Designing a nanobody against the ATP synthase epsilon chain

The target is the epsilon chain of ATP synthase from a Myxococcales bacterium, and the binder is a 119-residue nanobody. Every structure and binding effect described here comes from prediction, not measurement.

Target sequence: MKMHLEVVTPEGSKVSTQVADLIAPGAVGELGILPSHIPVLTVLDIGKLSYQSIDSSEEQHLAVAGGFLEVDNDRLIVITESAEFAAEIDVERAEQARQSSEEELKTLESGSTQFDRRARSLKRAEVRLAVAKHAG

Starting nanobody: QVKLEESGGGLVQAGRSLRLSCAASEHLDNNYAVGWFRQAPGKERESVAVIVLLLDYKSYADSVKGRFTISRDNAKKTLYLQMNSLKPEDTAVYYCAARSRYYGGFNSWGQGTQVTVSS

The target's site centres on strands carrying Leu41, Val43, Phe68, Glu70 and Ile79, bordered by loops and a helix bearing Arg120. Numbering runs sequentially along each chain, without an antibody scheme. Each design applies swaps to the nanobody that is best so far, the incumbent.

Would Tyr103Ser likely compromise the binder's hold on the target? Result: unlikely; the predicted hold tightens, and this becomes the incumbent. In CDR3, tyrosine and serine both only graze the target's Val43. The ring appears dispensable, but the contacts do not explain the gain.

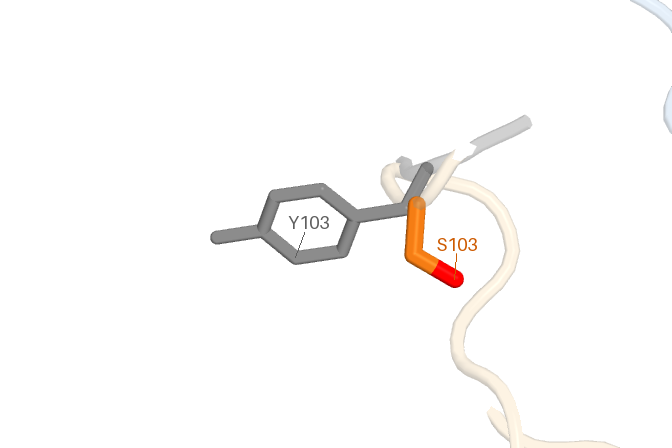
Tyr103Ser, with the old side chain gray and the new one orange; target residues, blue in these close-ups, are too distant to appear. In every panel, a dashed line is a polar contact in that particular model; some don't hold up in repeat predictions, and the text doesn't count them.

Do Val52Gly, Ser100Asn and Tyr102Pro together improve recognition? Result: no, predicted recognition is far worse, and the incumbent stays. The variant has no reliable pose. In CDR2, Val52 had rested against the target's Leu41, Phe68 and Ile79, while in CDR3 Tyr102 lay against Arg120 and Ser100 brushed Val43 and Phe68. Lost packing or altered loop shapes could be responsible, but no swap can be singled out.

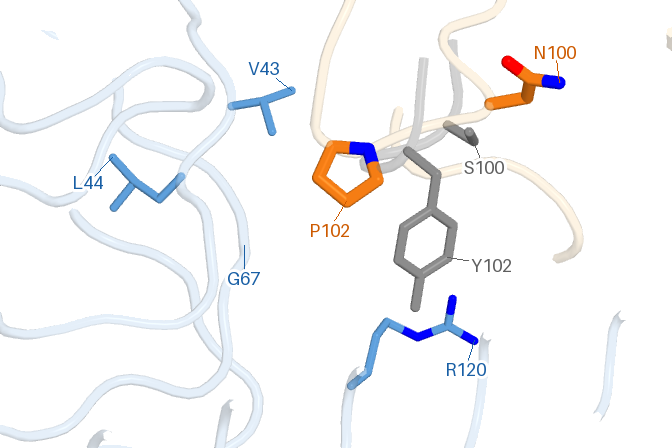
Tyr102Pro and Ser100Asn, laid onto the earlier pose, near target Val43, Leu44, Gly67 and Arg120.

Statement: Leu54Phe would impair recognition. True? Result: not true; predicted recognition stays about level, and the swap is not kept. This CDR2 leucine meets the target's Ile79, Thr80 and Glu81, and phenylalanine adds Pro10. The pose shifts, bringing binder Tyr32 onto Gly67 and Phe68, but the binder loses contacts with Leu41, Ile77 and the Ala65 backbone. Gains and losses may cancel.

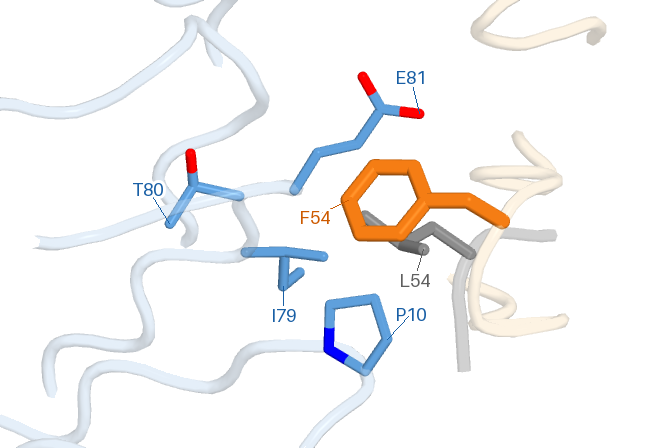
Leu54Phe beside target Pro10, Ile79, Thr80 and Glu81.

Would Ala33Val with Ser100Met likely weaken the hold? Result: yes, the predicted hold is much weaker, with no dependable pose, and both are dropped. Ala33 in CDR1 had sat against the target's Phe68, which Ser100 also skimmed. Both replacements are larger, so crowding is plausible, though either could be the cause.

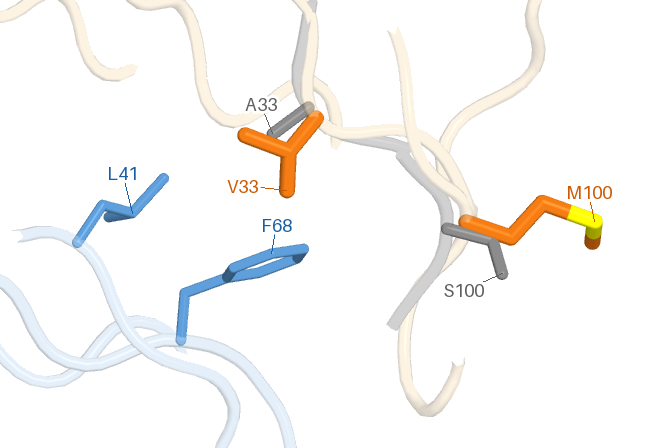
Ala33Val and Ser100Met, laid onto the earlier pose, near target Leu41 and Phe68.

Does Ser59Tyr confer improved recognition? Result: no, computed recognition falls sharply, and the incumbent stands. The CDR2 serine had hydrogen-bonded to the target's Glu70. The ring may fit poorly in this particular background, but without a credible pose the contacts cannot settle why.

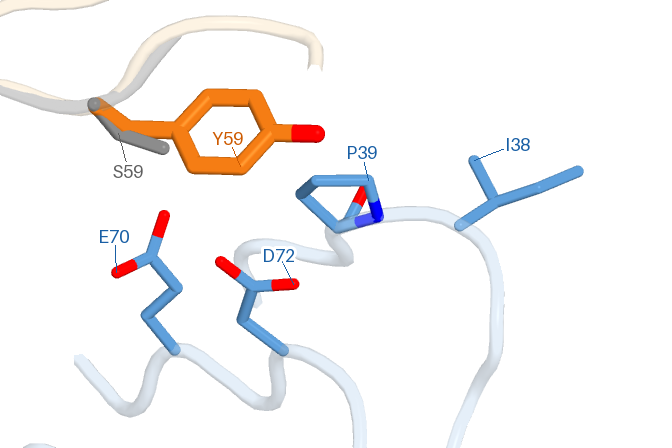
Ser59Tyr, laid onto the earlier pose, near target Ile38, Pro39, Glu70 and Asp72.

Statement: Val52Pro, Ser59Glu and Arg99Ser together would impair recognition. True? Result: true; predicted recognition suffers badly, no convincing pose emerges, and the set is discarded. Proline could distort CDR2, glutamate puts a negative charge near the target's Glu70, and serine lacks the reach that let Arg99 in CDR3 cover Val43 and Phe68. Their separate effects are unknown.

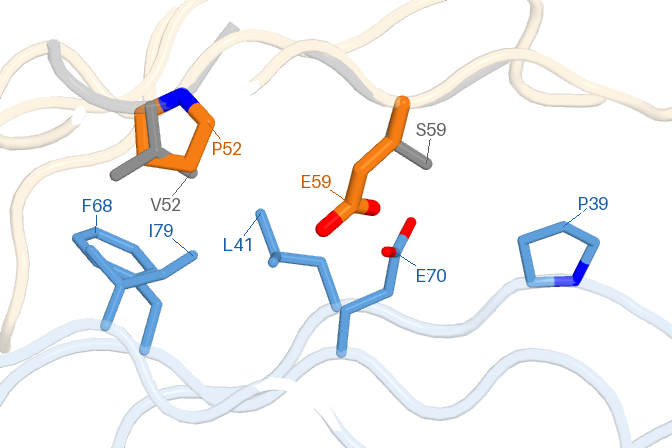
Val52Pro and Ser59Glu, laid onto the earlier pose, near target Pro39, Leu41, Phe68, Glu70 and Ile79.

Would Leu54Tyr likely loosen the binder's grip? Result: yes, the predicted grip is far weaker, so leucine stays. The model finds no reliable placement. Since phenylalanine was tolerated against the target's Ile79, Thr80 and Glu81, the added hydroxyl is the suspect, perhaps lacking room or a bonding partner.

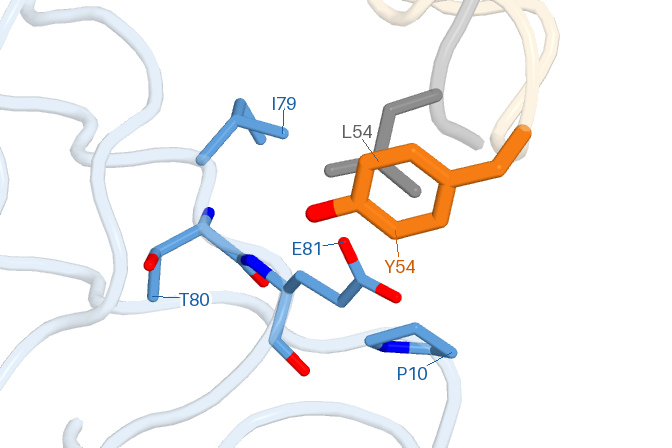
Leu54Tyr beside target Pro10, Ile79, Thr80 and Glu81.

Does Leu54Glu improve recognition? Result: no, predicted recognition is much poorer, again without a trustworthy pose, and the swap is dropped. A carboxylate would replace leucine's greasy contact with the target's Ile79 and could repel Glu81. Taken together, these variants suggest a preference for nonpolar side chains here.

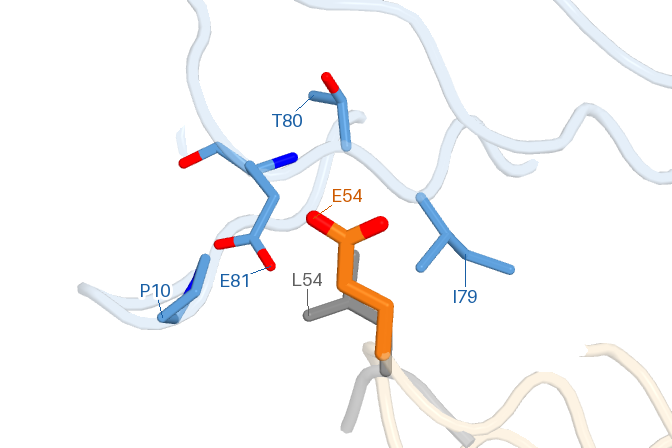
Leu54Glu, laid onto the earlier pose, near target Pro10, Ile79, Thr80 and Glu81.

Statement: Ala33Gly, Arg101Lys and Gly104Ala together would impair recognition. True? Result: not true; predicted recognition improves, and all three enter the incumbent. Gly33 now only skims the target's Phe68. In CDR3, Arg101 had lain on Val43 and Phe68 and hydrogen-bonded to the Ala65 backbone, whereas lysine merely brushes Arg120. Ala104 lightly touches Ala27, Val43, Leu44, Asp45 and Arg120, where glycine had no steady contact.

The pose also shifts. Binder Val50 and Ser59 take over the target's Leu41 from Val52, Leu54 replaces Leu55 on Pro10, and Tyr102 leaves Arg120. This reseating may explain the gain, but no single swap can claim it.

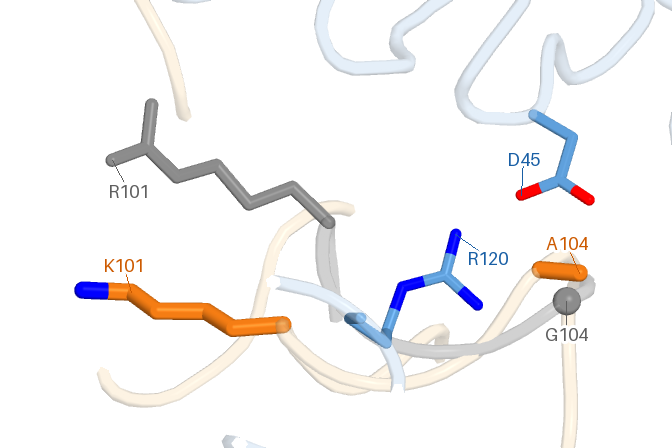
Arg101Lys and Gly104Ala, with the old binder laid onto the new pose, near target Asp45 and Arg120.

Would Gly33Tyr likely compromise the hold? Result: yes, the predicted hold deteriorates greatly, and glycine stays. No dependable pose remains. A large ring probably has no room beside the target's Phe68, consistent with glycine and alanine both fitting there.

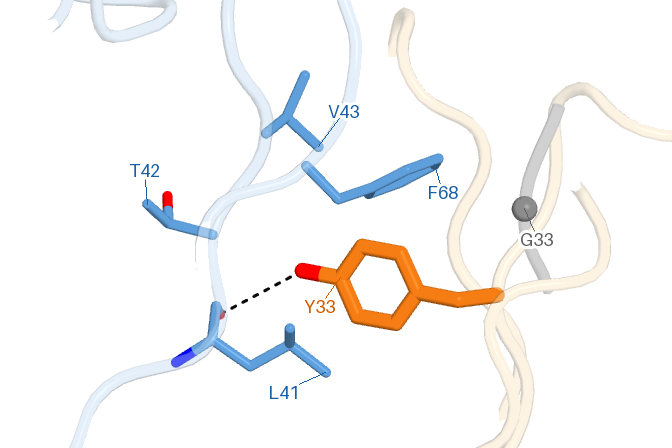
Gly33Tyr near target Leu41, Thr42, Val43 and Phe68.

Does Leu54Phe improve recognition in the present incumbent? Result: yes, predicted recognition improves, and the swap is kept. Both side chains touch the target's Pro10, Ile79, Thr80 and Glu81, but the ring may fill that space better in the shifted pose. Binder Tyr32 gains a hydrogen bond to Glu81, while Tyr57 leaves Ile77 and framework Asp62 leaves Pro39. The same swap made little difference earlier, so background matters.

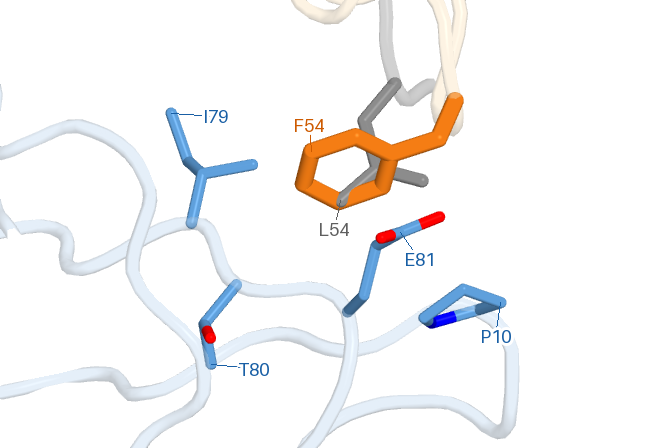
Leu54Phe against target Pro10, Ile79, Thr80 and Glu81.

Statement: Ser59Tyr would impair recognition in this background. True? Result: not true; computed recognition improves, giving a new incumbent. Serine touched the target's Leu41 and hydrogen-bonded to Glu70. Tyrosine instead bonds to the Pro39 backbone and lies against Val40, Leu41 and Glu70, using both its polar and aromatic character.

Elsewhere, binder Tyr32 bonds to Arg120, Asp62 returns to Pro39, and like charges separate: binder Asp62 from target Asp72, and binder Arg99 from target Arg120. The intervening swaps may have made room for a ring that previously fared so poorly.

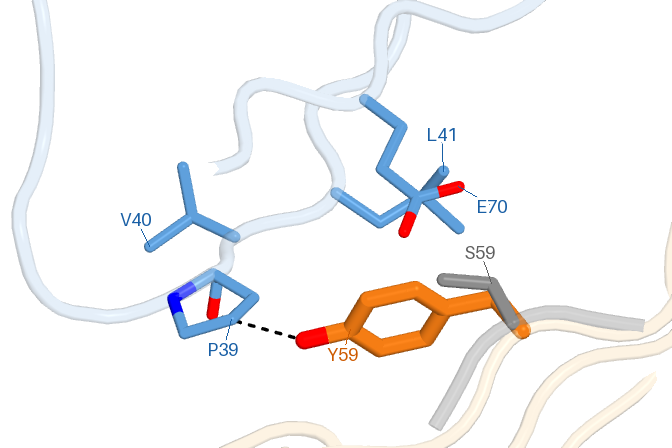
Ser59Tyr against target Pro39, Val40, Leu41 and Glu70.

Would Arg99Ile likely weaken the hold? Result: yes, the predicted hold is far weaker, with no credible pose, so arginine remains. It lies across the target's Val43 and Phe68 and hydrogen-bonds to the backbones of Leu44 and Gly67. Isoleucine is shorter and its side chain cannot donate those bonds, which probably explains the loss.

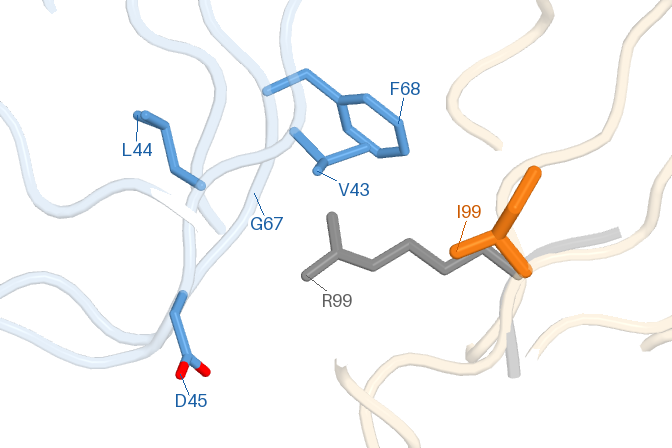
Arg99Ile, laid onto the earlier pose, near target Val43, Leu44, Asp45, Gly67 and Phe68.

Does Val52Ile confer improved recognition? Result: no, predicted recognition is essentially unchanged, and valine stays. Both branched side chains rest on the target's Phe68 and Ile79. The extra carbon finds no new partner, and a salt bridge gained between framework Lys65 and target Asp72 brings no evident benefit.

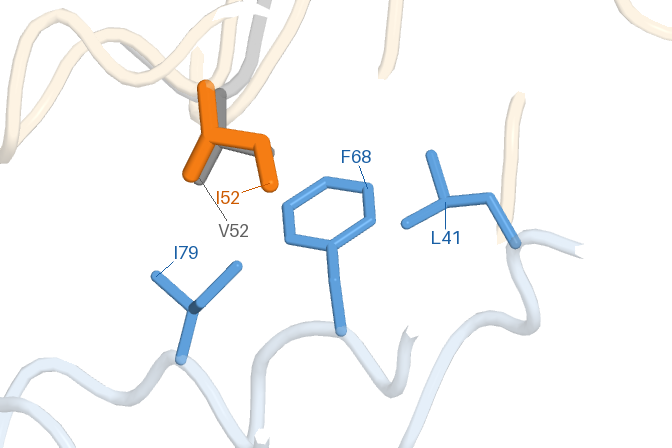
Val52Ile near target Leu41, Phe68 and Ile79.

Statement: Tyr32Asp with Gly105Glu would impair recognition. True? Result: not true; predicted recognition improves, and both are kept. In CDR1, Tyr32 had packed against and hydrogen-bonded to the target's Glu81 and Arg120, whereas aspartate sits against Phe68. In CDR3, Gly105 had grazed Val43, and glutamate now meets Ala27. Neither acid forms an identified salt bridge, and the contacts do not clearly explain the gain or which swap supplies it.

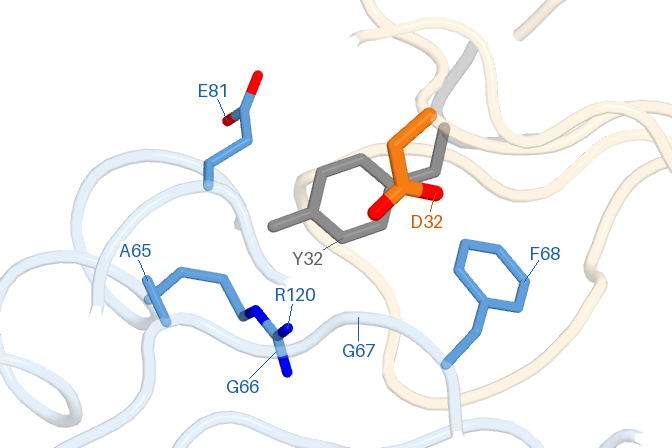
Tyr32Asp near target Gly67, Phe68, Glu81 and Arg120.

This last design is the best overall, with a confidently modelled interface and predicted binding far better than the start. It carries Tyr32Asp, Ala33Gly, Leu54Phe, Ser59Tyr, Arg101Lys, Tyr103Ser, Gly104Ala and Gly105Glu.

Final nanobody: QVKLEESGGGLVQAGRSLRLSCAASEHLDNNDGVGWFRQAPGKERESVAVIVLFLDYKYYADSVKGRFTISRDNAKKTLYLQMNSLKPEDTAVYYCAARSKYSAEFNSWGQGTQVTVSS

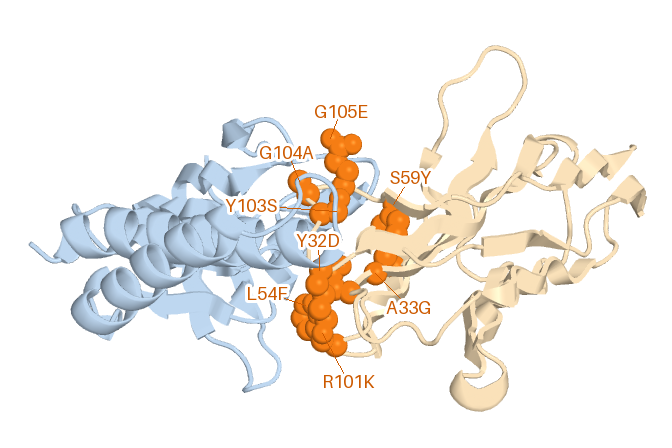
The final complex, with the target pale blue, the binder pale orange and side chains that differ from the start as orange spheres.

The predictions favor a binder that covers the target's nonpolar strand face and adds well-placed hydrogen bonds. In CDR2, that means Val50 on the target's Leu41, valine or isoleucine at 52 on Phe68 and Ile79, and Phe54 beside Pro10 and Ile79. Binder Tyr57 bonds to Glu70, and Tyr59 reaches the Pro39 backbone. In CDR3, Arg99 supplies reach and backbone hydrogen bonds, while Phe106 covers Val43 and Phe68 and Tyr102 meets the helix around Arg120. Positions 50, 57 and 106 were never varied, so their roles rest on contacts alone.

The predictions favor keeping binder position 33 small and avoiding tyrosine or glutamate at 54 and isoleucine at 99. They support Phe54 and Tyr59 only in the later backgrounds, so a swap is worth retesting once the pose has moved.